# Substitutions in an antibody Fv against a winged helix-turn-helix regulator

The target is a winged helix-turn-helix transcriptional regulator from Oscillospiraceae.

Target sequence: MCQEPHKHTCLVSRAKAHILENDKLDPLCDIFKVLSDPTRMRIILALVDTEMCVCDLADVAESSQSNISHQLRQMRQTGIVKSRKEGKSVFYSLDDDHIKTIIVQAVNHVAHMR

Starting heavy (HC) and light (LC) chains, each numbered sequentially: VH: QVQLQESGPGLVAPSQSLSITCTVSGFSLRRNIVNWVRQPPGKGLEWLGMITGRGTTFYNSALKSRLSISKDNSKSQVFLKMNSLHTDDTARYYCARLRLLSLDYWGQGTTLTVSS VL: DIVLTQSPASLSASVGETVTITCRASGNISRDLAWYQQKQGKSPQLLVYYADNLYDGVPSRFSGSGSGTQYSLKINSLQPDDFGSYYCQHKDNRTLTFGGGTKLEIK

Computed backbone of the complex, before any changes:
């Protein structure tokens, strides 16, 4: 229980004004849950640079094609990746520039940690 | 440590074909993308194409009919082949590694002169 | 395909000056733009990636900025070692393109 009412009135009220509604907060959290997995992060980092098929992504992530296909399905459902067909091949890419920006800035941040 | 080094024939006659080799060390070709870039004397940089870890290739559309990029992962070598050479193909040819949408390591380049 | 137009094509400046080189894209490239320095007789070297991220080891007097179709490279406190050519570069999912270059000469 807060023992200082003036802190509760000022700080808590300001913090509550910045809280997103649940219908926006849940999708935001889902994005970060998807991004926090090492296998999915390897896929995403590869897709920053170029579109790739499942075979390419399996090699880059050092994982089976079946596991990569499963991961891609999850990332597509959350709007992180998209796909296109060219002949017999299916190519994946990042769905929008916002995901790309998040990843590049995160990599830059990690490079500056000491 | 990451290194790329190009080697090629130096001088080639018009209408013939070019073959240039990029030898890499300090990284795996299976997990990395290598690009080819050229620079005519006194002019700017021109991207030629790239090859992914599994061997998928993408080319400059203006040159696609004359270009072929391949590699040998076990020898750590990437190959650029170009057919039907013209004198305006005279340039310094570079290979470079792609990381985060940028070419972070470049070879020293090898000069190709196309002359009769 | 995206076309990158650099300006100026060449410029001269004195040591200690601040210079700005610009790169204009023919369409929105969403900060997917890098800058390279090429000293005479040398290979290009990466300076900035993703519009404003300084590559490791590059002096902080270099900075990139921009969004949409307009991007800039700024060099504060110009040093004698900064002369050479500068290129911008964009990459989409399949292809990569360079700007035409800017030649920087030190007075």
């Amino acid at each position: 229980m807060c023992q200082e009412p003036h802190k509760h009135t000022c700080l808590v009220s300001r913090a509550k004004a910045h809280i997103l509604e649940n219908d926006k907060l849940d999708p935001l959290c889902d994005i970060f849950k998807v991004l926090s997995d090492p296998t999915r992060m390897r896929i995403i980092l590869a897709l920053v640079d170029t579109e790739m098929c499942v075979c390419d992504l399996a090699d880059v992530a050092e994982s089976s094609q079946s596991n990569i296909s499963h991961q891609l399905r999850q990332m597509r459902q959350t709007g992180i990746v998209k796909s296109r067909k060219e002949g017999k091949s299916v190519f994946y890419s990042l769905d929008d520039d916002h995901i790309k920006t998040i990843i590049v800035q995160a990599v830059n941040h990690v490079a500056h940690m000491r | 440590q990451v290194q790329l080094q190009e080697s090629g024939p130096g001088l080639v006659a018009p209408s013939q074909s070019l073959s240039i080799t990029c030898t890499v060390s300090g990284f795996s070709l299976r997990r990395n993308i290598v690009n080819w870039v050229r620079q005519p004397p006194g002019k700017g940089l021109e991207w030629l194409g790239m090859i992914t870890g599994r061997g998928t290739t993408f080319y400059n559309s203006a040159l696609k009919s004359r270009l072929s990029i391949s590699k040998d992962n076990s020898k750590s070598q990437v190959f650029l082949k170009m057919n039907s050479l013209h004198t305006d193909d005279t340039a310094r040819y570079y290979c470079a590694r792609l990381r985060l949408l940028s070419l972070d390591y470049w070879g020293q380049g090898t000069t190709l002169t196309v002359s009769s | 395909d995206i076309v990158l137009t650099q300006s100026p094509a060449s410029l001269s400046a004195s040591v200690g000056e601040t210079v700005t080189i610009t790169c204009r894209a023919s369409g929105n490239i969403s900060r997917d733009l890098a800058w390279y320095q090429q000293k005479q007789g040398k290979s290009p070297q990466l300076l900035v990636y993703y519009a404003d991220n300084l590559y490791d080891g590059v002096p902080s007097r270099f900075s990139g900025s921009g969004s949409g179709t307009q991007y800039s490279l700024k060099i504060n406190s110009l040093q004698p070692d900064d002369f050479g050519s500068y290129y911008c570069q964009h990459k989409d999912n399949r292809t990569l393109t360079f700007g035409g270059g800017t030649k920087l000469e030190i007075k």

All structures and outcomes here are computed, and none is confirmed by experiment.

## Step 1: HC F58->Y

Q: Is HC F58->Y predicted to be deleterious to binding?

A: No, it is neutral. In CDR-H2, phenylalanine only grazes the target's T50 and E51 (residues without HC or LC are the target's). Tyrosine's hydroxyl adds a hydrogen bond to E51, but LC N93 loses its backbone bond to that residue, perhaps cancelling the gain. The parent sequence, meaning the best so far, stays.

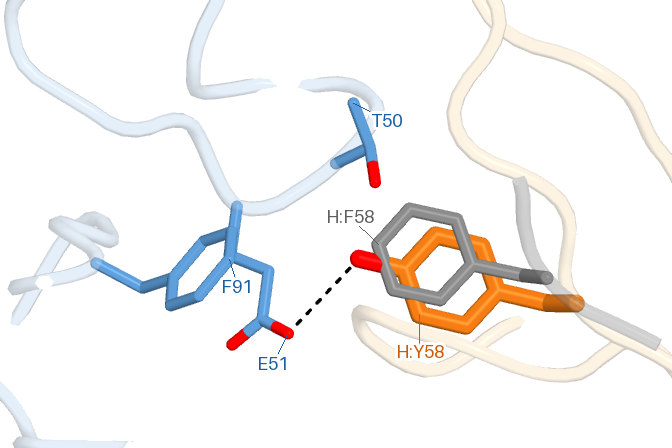
HC F58->Y near T50, E51 and F91, with the old side chain gray, the new one orange and target residues blue. Only one of the repeated predictions is pictured each time, with dashes for its possible hydrogen bonds; only those that persist from model to model count as bonds in the text.

## Step 2: HC R30->K and LC K91->Q

Q: What is the predicted binding outcome of HC R30->K with LC K91->Q?

A: Greatly impaired binding, so the pair is dropped. In the parent sequence, HC R30 in CDR-H1 brushes D59, and LC K91 in CDR-L3 hydrogen-bonds to the D49 backbone. The variant cannot be placed reliably on the target, so its contacts offer no explanation.

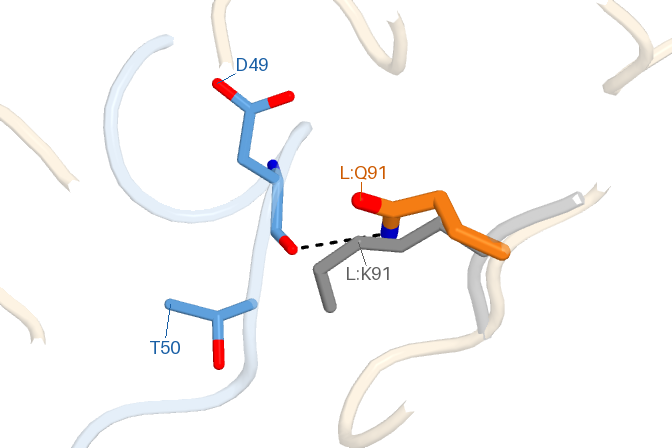
LC K91->Q beside D49 and T50.

## Step 3: HC R54->G

Q: How is HC R54->G expected to affect binding?

A: Favourably, and the variant becomes the parent sequence. This CDR-H2 arginine lies against C55 and D56 and forms a salt bridge with D59, whereas glycine hardly reaches D56 and D59. The contacts do not explain the gain, though glycine may let the loop settle differently.

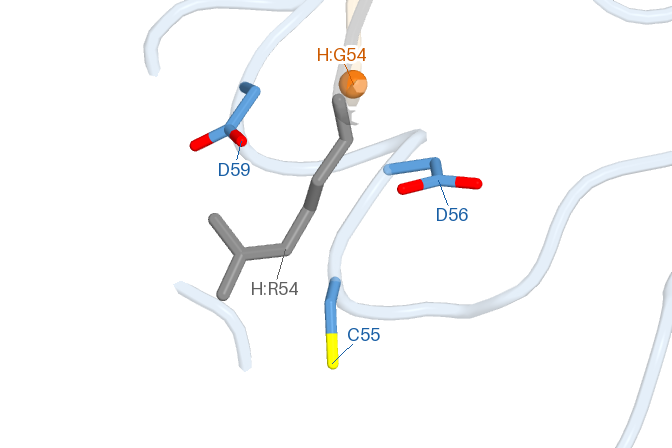
HC R54->G beside C55, D56 and D59.

## Step 4: LC N93->Q

Q: Is the LC N93->Q variant predicted to be better, worse or tied?

A: Tied, so the parent sequence stands. Both CDR-L3 residues rest against E51 and use their backbone to bond to T50 and E51. The longer glutamine adds a hydrogen bond to the E51 backbone, without evident benefit.

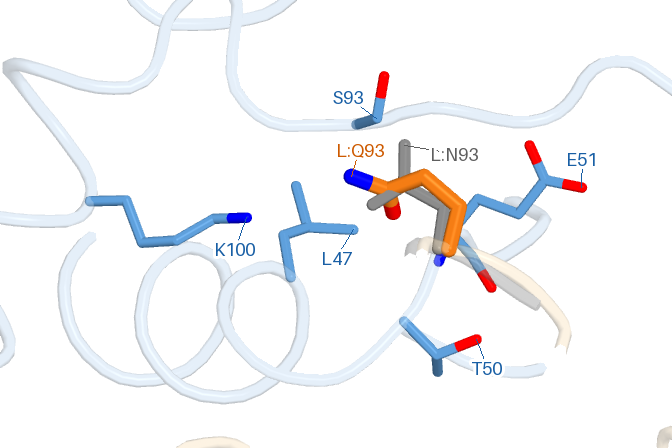
LC N93->Q with L47, T50, E51, S93 and K100.

## Step 5: LC N53->S and LC K91->S

Q: Are LC N53->S and LC K91->S together predicted to harm binding?

A: Yes, and neither is kept. In CDR-L2, LC S53 trades a hydrogen bond with Q105 for one with N108. LC S91 loses lysine's bond to the D49 backbone and finds no stable replacement. Packing also lapses between HC L101 and D49, LC Y49 and V104, and LC Y50 and K100. This suggests a looser fit, for which either serine could be responsible.

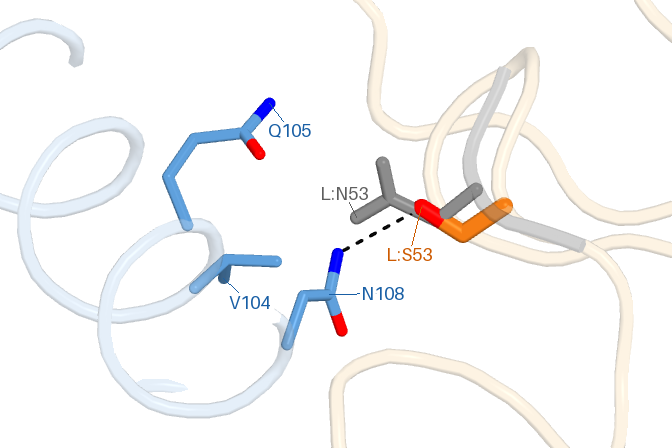
LC N53->S near V104, Q105 and N108.

## Step 6: LC D92->G

Q: Characterise the predicted binding outcome of LC D92->G.

A: Essentially unchanged binding, and the aspartate stays. Either residue at this CDR-L3 position only skims D49. Nearby, LC R94 gains a salt bridge with E86 while LC N93 loses its backbone bond to E51, apparently an even exchange.

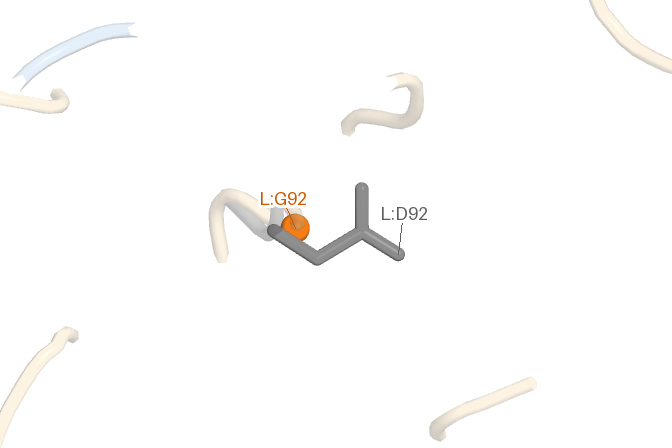
LC D92->G, with no target residue close enough to be drawn.

## Step 7: HC T52->I and LC N93->Q

Q: Characterise the modelled effect of HC T52->I with LC N93->Q.

A: Favourable: predicted binding improves, and both enter the parent sequence. In CDR-H2, threonine makes only glancing contact with T50, M52 and D56, while isoleucine nestles against M52 and D56. LC Q93 still bonds to the E51 backbone, though no longer through its own backbone. LC R94 gains a salt bridge with E86 and loses packing with E51.

Because LC N93->Q alone ties in step 4, hydrophobic contact between isoleucine and methionine is a plausible cause, although the substitutions may cooperate.

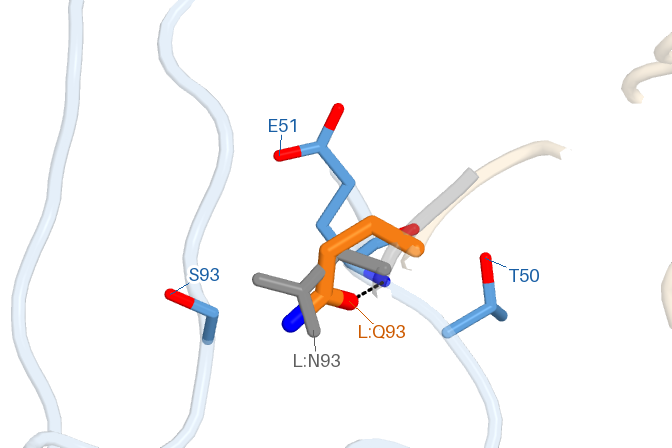
LC N93->Q beside T50, E51 and S93.

## Step 8: HC L98->R and HC L101->F

Q: Tag the prediction for HC L98->R with HC L101->F: better, worse or tie.

A: Worse, by a wide margin, so both CDR-H3 leucines stay. HC R98 retains contact with D49 and adds a hydrogen bond to its backbone. HC F101 keeps V48, K100 and the backbone bond to D49, but shifts its packing from D49 to V104. Meanwhile LC S30 loses packing with D97, and LC Y49 and LC N53 lose contacts with N108. The added bulk may displace the light chain.

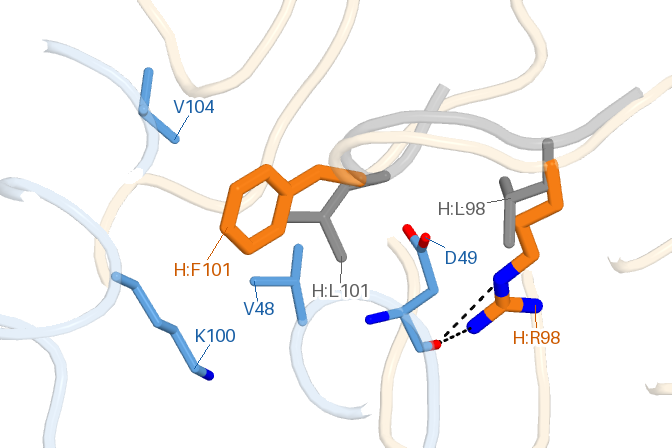
HC L101->F and HC L98->R with V48, D49, K100 and V104.

## Step 9: LC K91->S and LC R94->V

Q: Is LC K91->S with LC R94->V expected to be deleterious?

A: Yes, severely, and the pair is discarded. Serine again gives up the bond to the D49 backbone. Valine touches E51 but cannot replace arginine's salt bridges with E51 and E86, and LC Q93 also loses its hold on E51. Removing two positive charges beside these acidic residues probably outweighs any relief of repulsion from the target's R84.

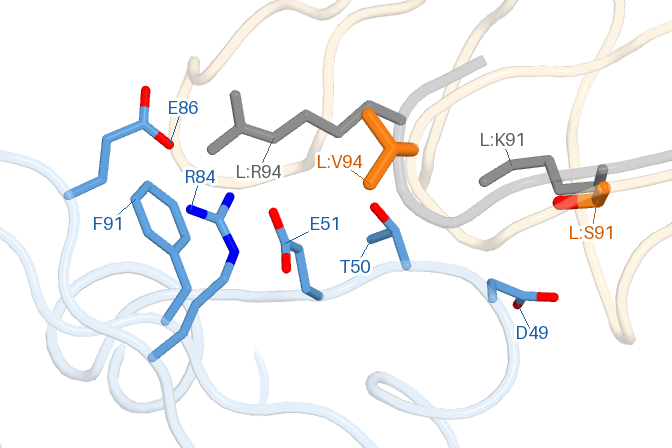
LC R94->V and LC K91->S with D49, T50, E51, R84, E86 and F91.

## Step 10: LC D52->E

Q: What binding outcome is computed for LC D52->E?

A: Little change, so the parent sequence is retained. Both acids lie at the interface's edge in CDR-L2, scarcely meeting Q105, which probably makes the extra length unimportant.

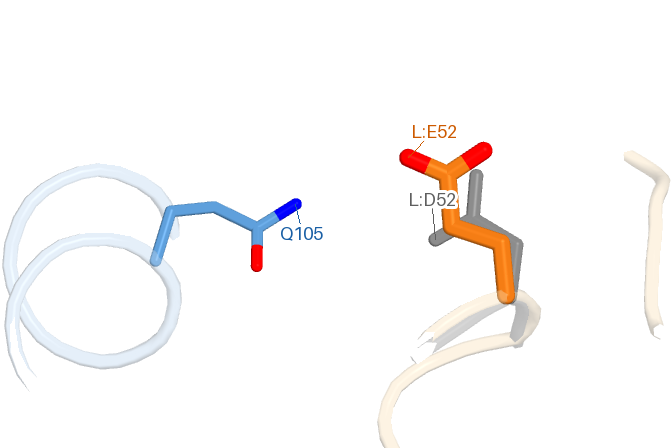
LC D52->E near Q105.

## Step 11: HC R30->S

Q: What effect is HC R30->S predicted to have on binding?

A: A neutral one, and arginine stays. In the current parent sequence it forms a salt bridge with D59, while serine merely brushes D59, V60 and E62. The bridge seems dispensable, perhaps because water competes for these charges.

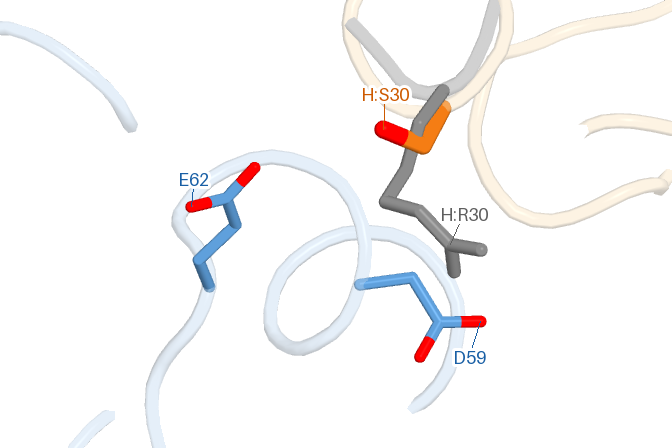
HC R30->S near D59 and E62.

## Step 12: HC R31->H and HC L101->N

Q: Does HC R31->H with HC L101->N model as better, worse or a tie?

A: Worse, and neither is carried forward. In CDR-H1, histidine replaces the E62 salt bridge with a hydrogen bond and packing against V60 and E62. HC N101 keeps the backbone bond to D49 and adds a bond to the V48 backbone, but loses leucine's packing against V48, D49 and K100. Either the lost charge or the lost hydrophobic fit could explain the decline.

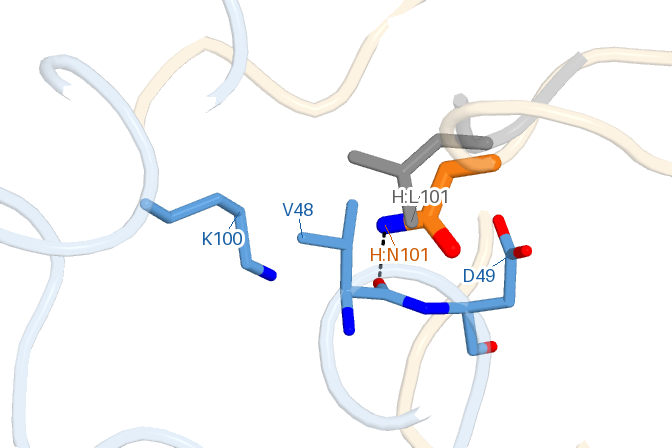
HC L101->N beside V48, D49 and K100.

## Step 13: HC I52->L and LC N53->D

Q: Is HC I52->L with LC N53->D deleterious in the prediction?

A: Yes, so the parent sequence holds. Leucine keeps M52 but contacts T50 instead of D56. LC D53 still bonds to Q105 and swaps packing against N108 for a hydrogen bond, while LC Y49 loses contact with V104. Altered branching or the new negative charge may be responsible.

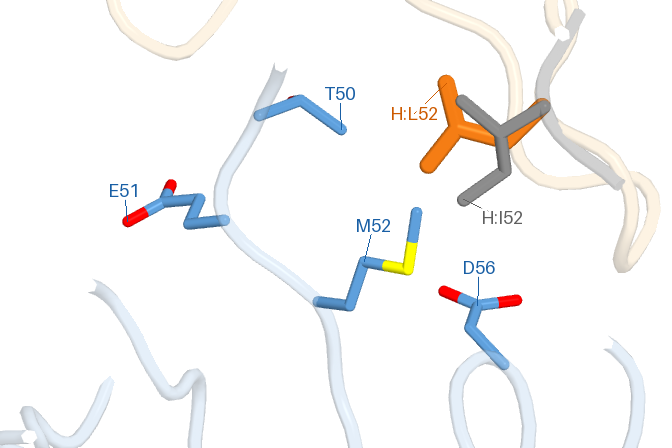
HC I52->L with T50, E51, M52 and D56.

## Step 14: HC L100->Y and LC S30->Y

Q: Characterise the expected binding outcome of HC L100->Y with LC S30->Y.

A: Impaired binding, and both are dropped. In CDR-H3, HC Y100 preserves leucine's contact with V107 and backbone bond to D49. In CDR-L1, LC Y30 still touches D97 but loses serine's hydrogen bond to it, and LC D32 now sits near the like-charged D97. Those light-chain changes may be costly, though HC Y100 cannot be ruled out.

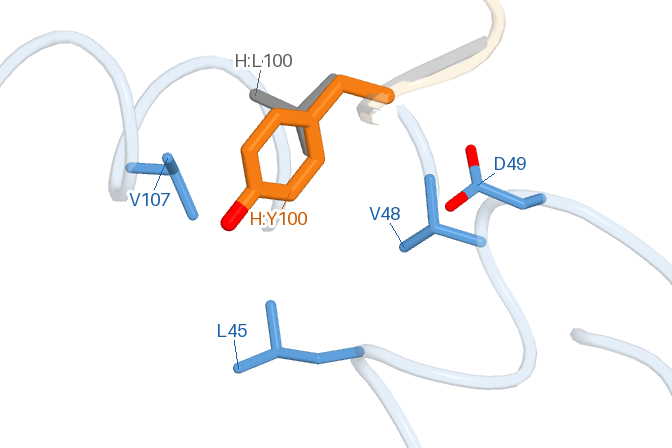
HC L100->Y with L45, V48, D49 and V107.

## Step 15: HC G54->R and HC F58->Y

Q: Characterise the predicted effect of HC G54->R with HC F58->Y.

A: Favourable: modelled binding improves, and both are kept. Where glycine only grazes the target, the restored arginine lies against C55 and D59 and bonds through its backbone to D56 and D59, without its original salt bridge. HC Y58 lightly touches F91 as well as T50. HC I52 gains packing with T50, and HC R31 with E62.

Glycine wins in step 3 and tyrosine ties in step 1, so the benefit seems to depend on context, perhaps a loop reseated around HC I52. Neither substitution can be credited alone.

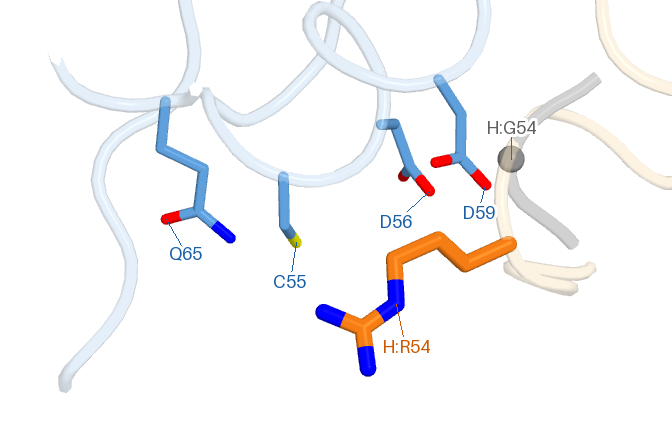
HC G54->R with C55, D56, D59 and Q65.

## What this target wants

The best design comes from step 15 and carries HC T52->I, HC F58->Y and LC N93->Q. Its modelled interface is confident, and it is predicted to bind far better than the start.

Final sequence: VH: QVQLQESGPGLVAPSQSLSITCTVSGFSLRRNIVNWVRQPPGKGLEWLGMIIGRGTTYYNSALKSRLSISKDNSKSQVFLKMNSLHTDDTARYYCARLRLLSLDYWGQGTTLTVSS VL: DIVLTQSPASLSASVGETVTITCRASGNISRDLAWYQQKQGKSPQLLVYYADNLYDGVPSRFSGSGSGTQYSLKINSLQPDDFGSYYCQHKDQRTLTFGGGTKLEIK

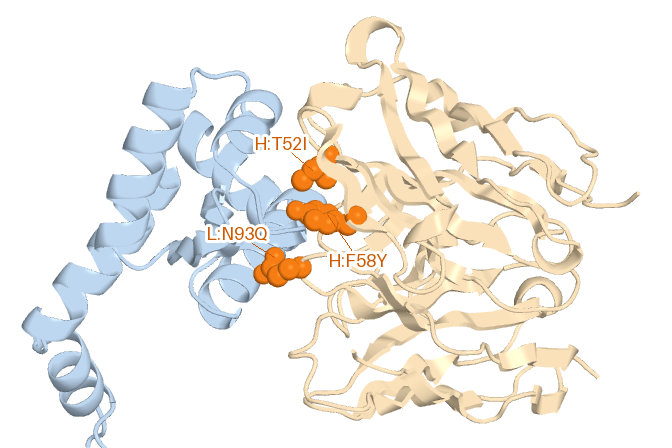
The final complex, with the target pale blue, the binder pale orange and side chains that differ from the start as orange spheres.

The predictions favor medium-sized hydrophobic side chains around the target's V48 to M52: leucines at HC 98, 100 and 101, and isoleucine at HC 52. They favor positive residues facing acidic ones, with LC K91 at the D49 backbone, LC R94 at E51 and E86, and HC R31 at E62. Along D97 to N108, the best design retains polar LC S30 and LC N53, acidic LC D32 against K100, and LC Y49 and LC Y50 against V104.

HC 30, LC 52 and LC 92 tolerate the substitutions tried, while the preference at HC 54 depends on its neighbours. The predictions disfavor enlarging the CDR-H3 leucines, making HC 101 polar, or removing the CDR-L3 positive charges, although each warning rests on paired substitutions. An extra hydrogen bond alone does not reliably improve predicted binding.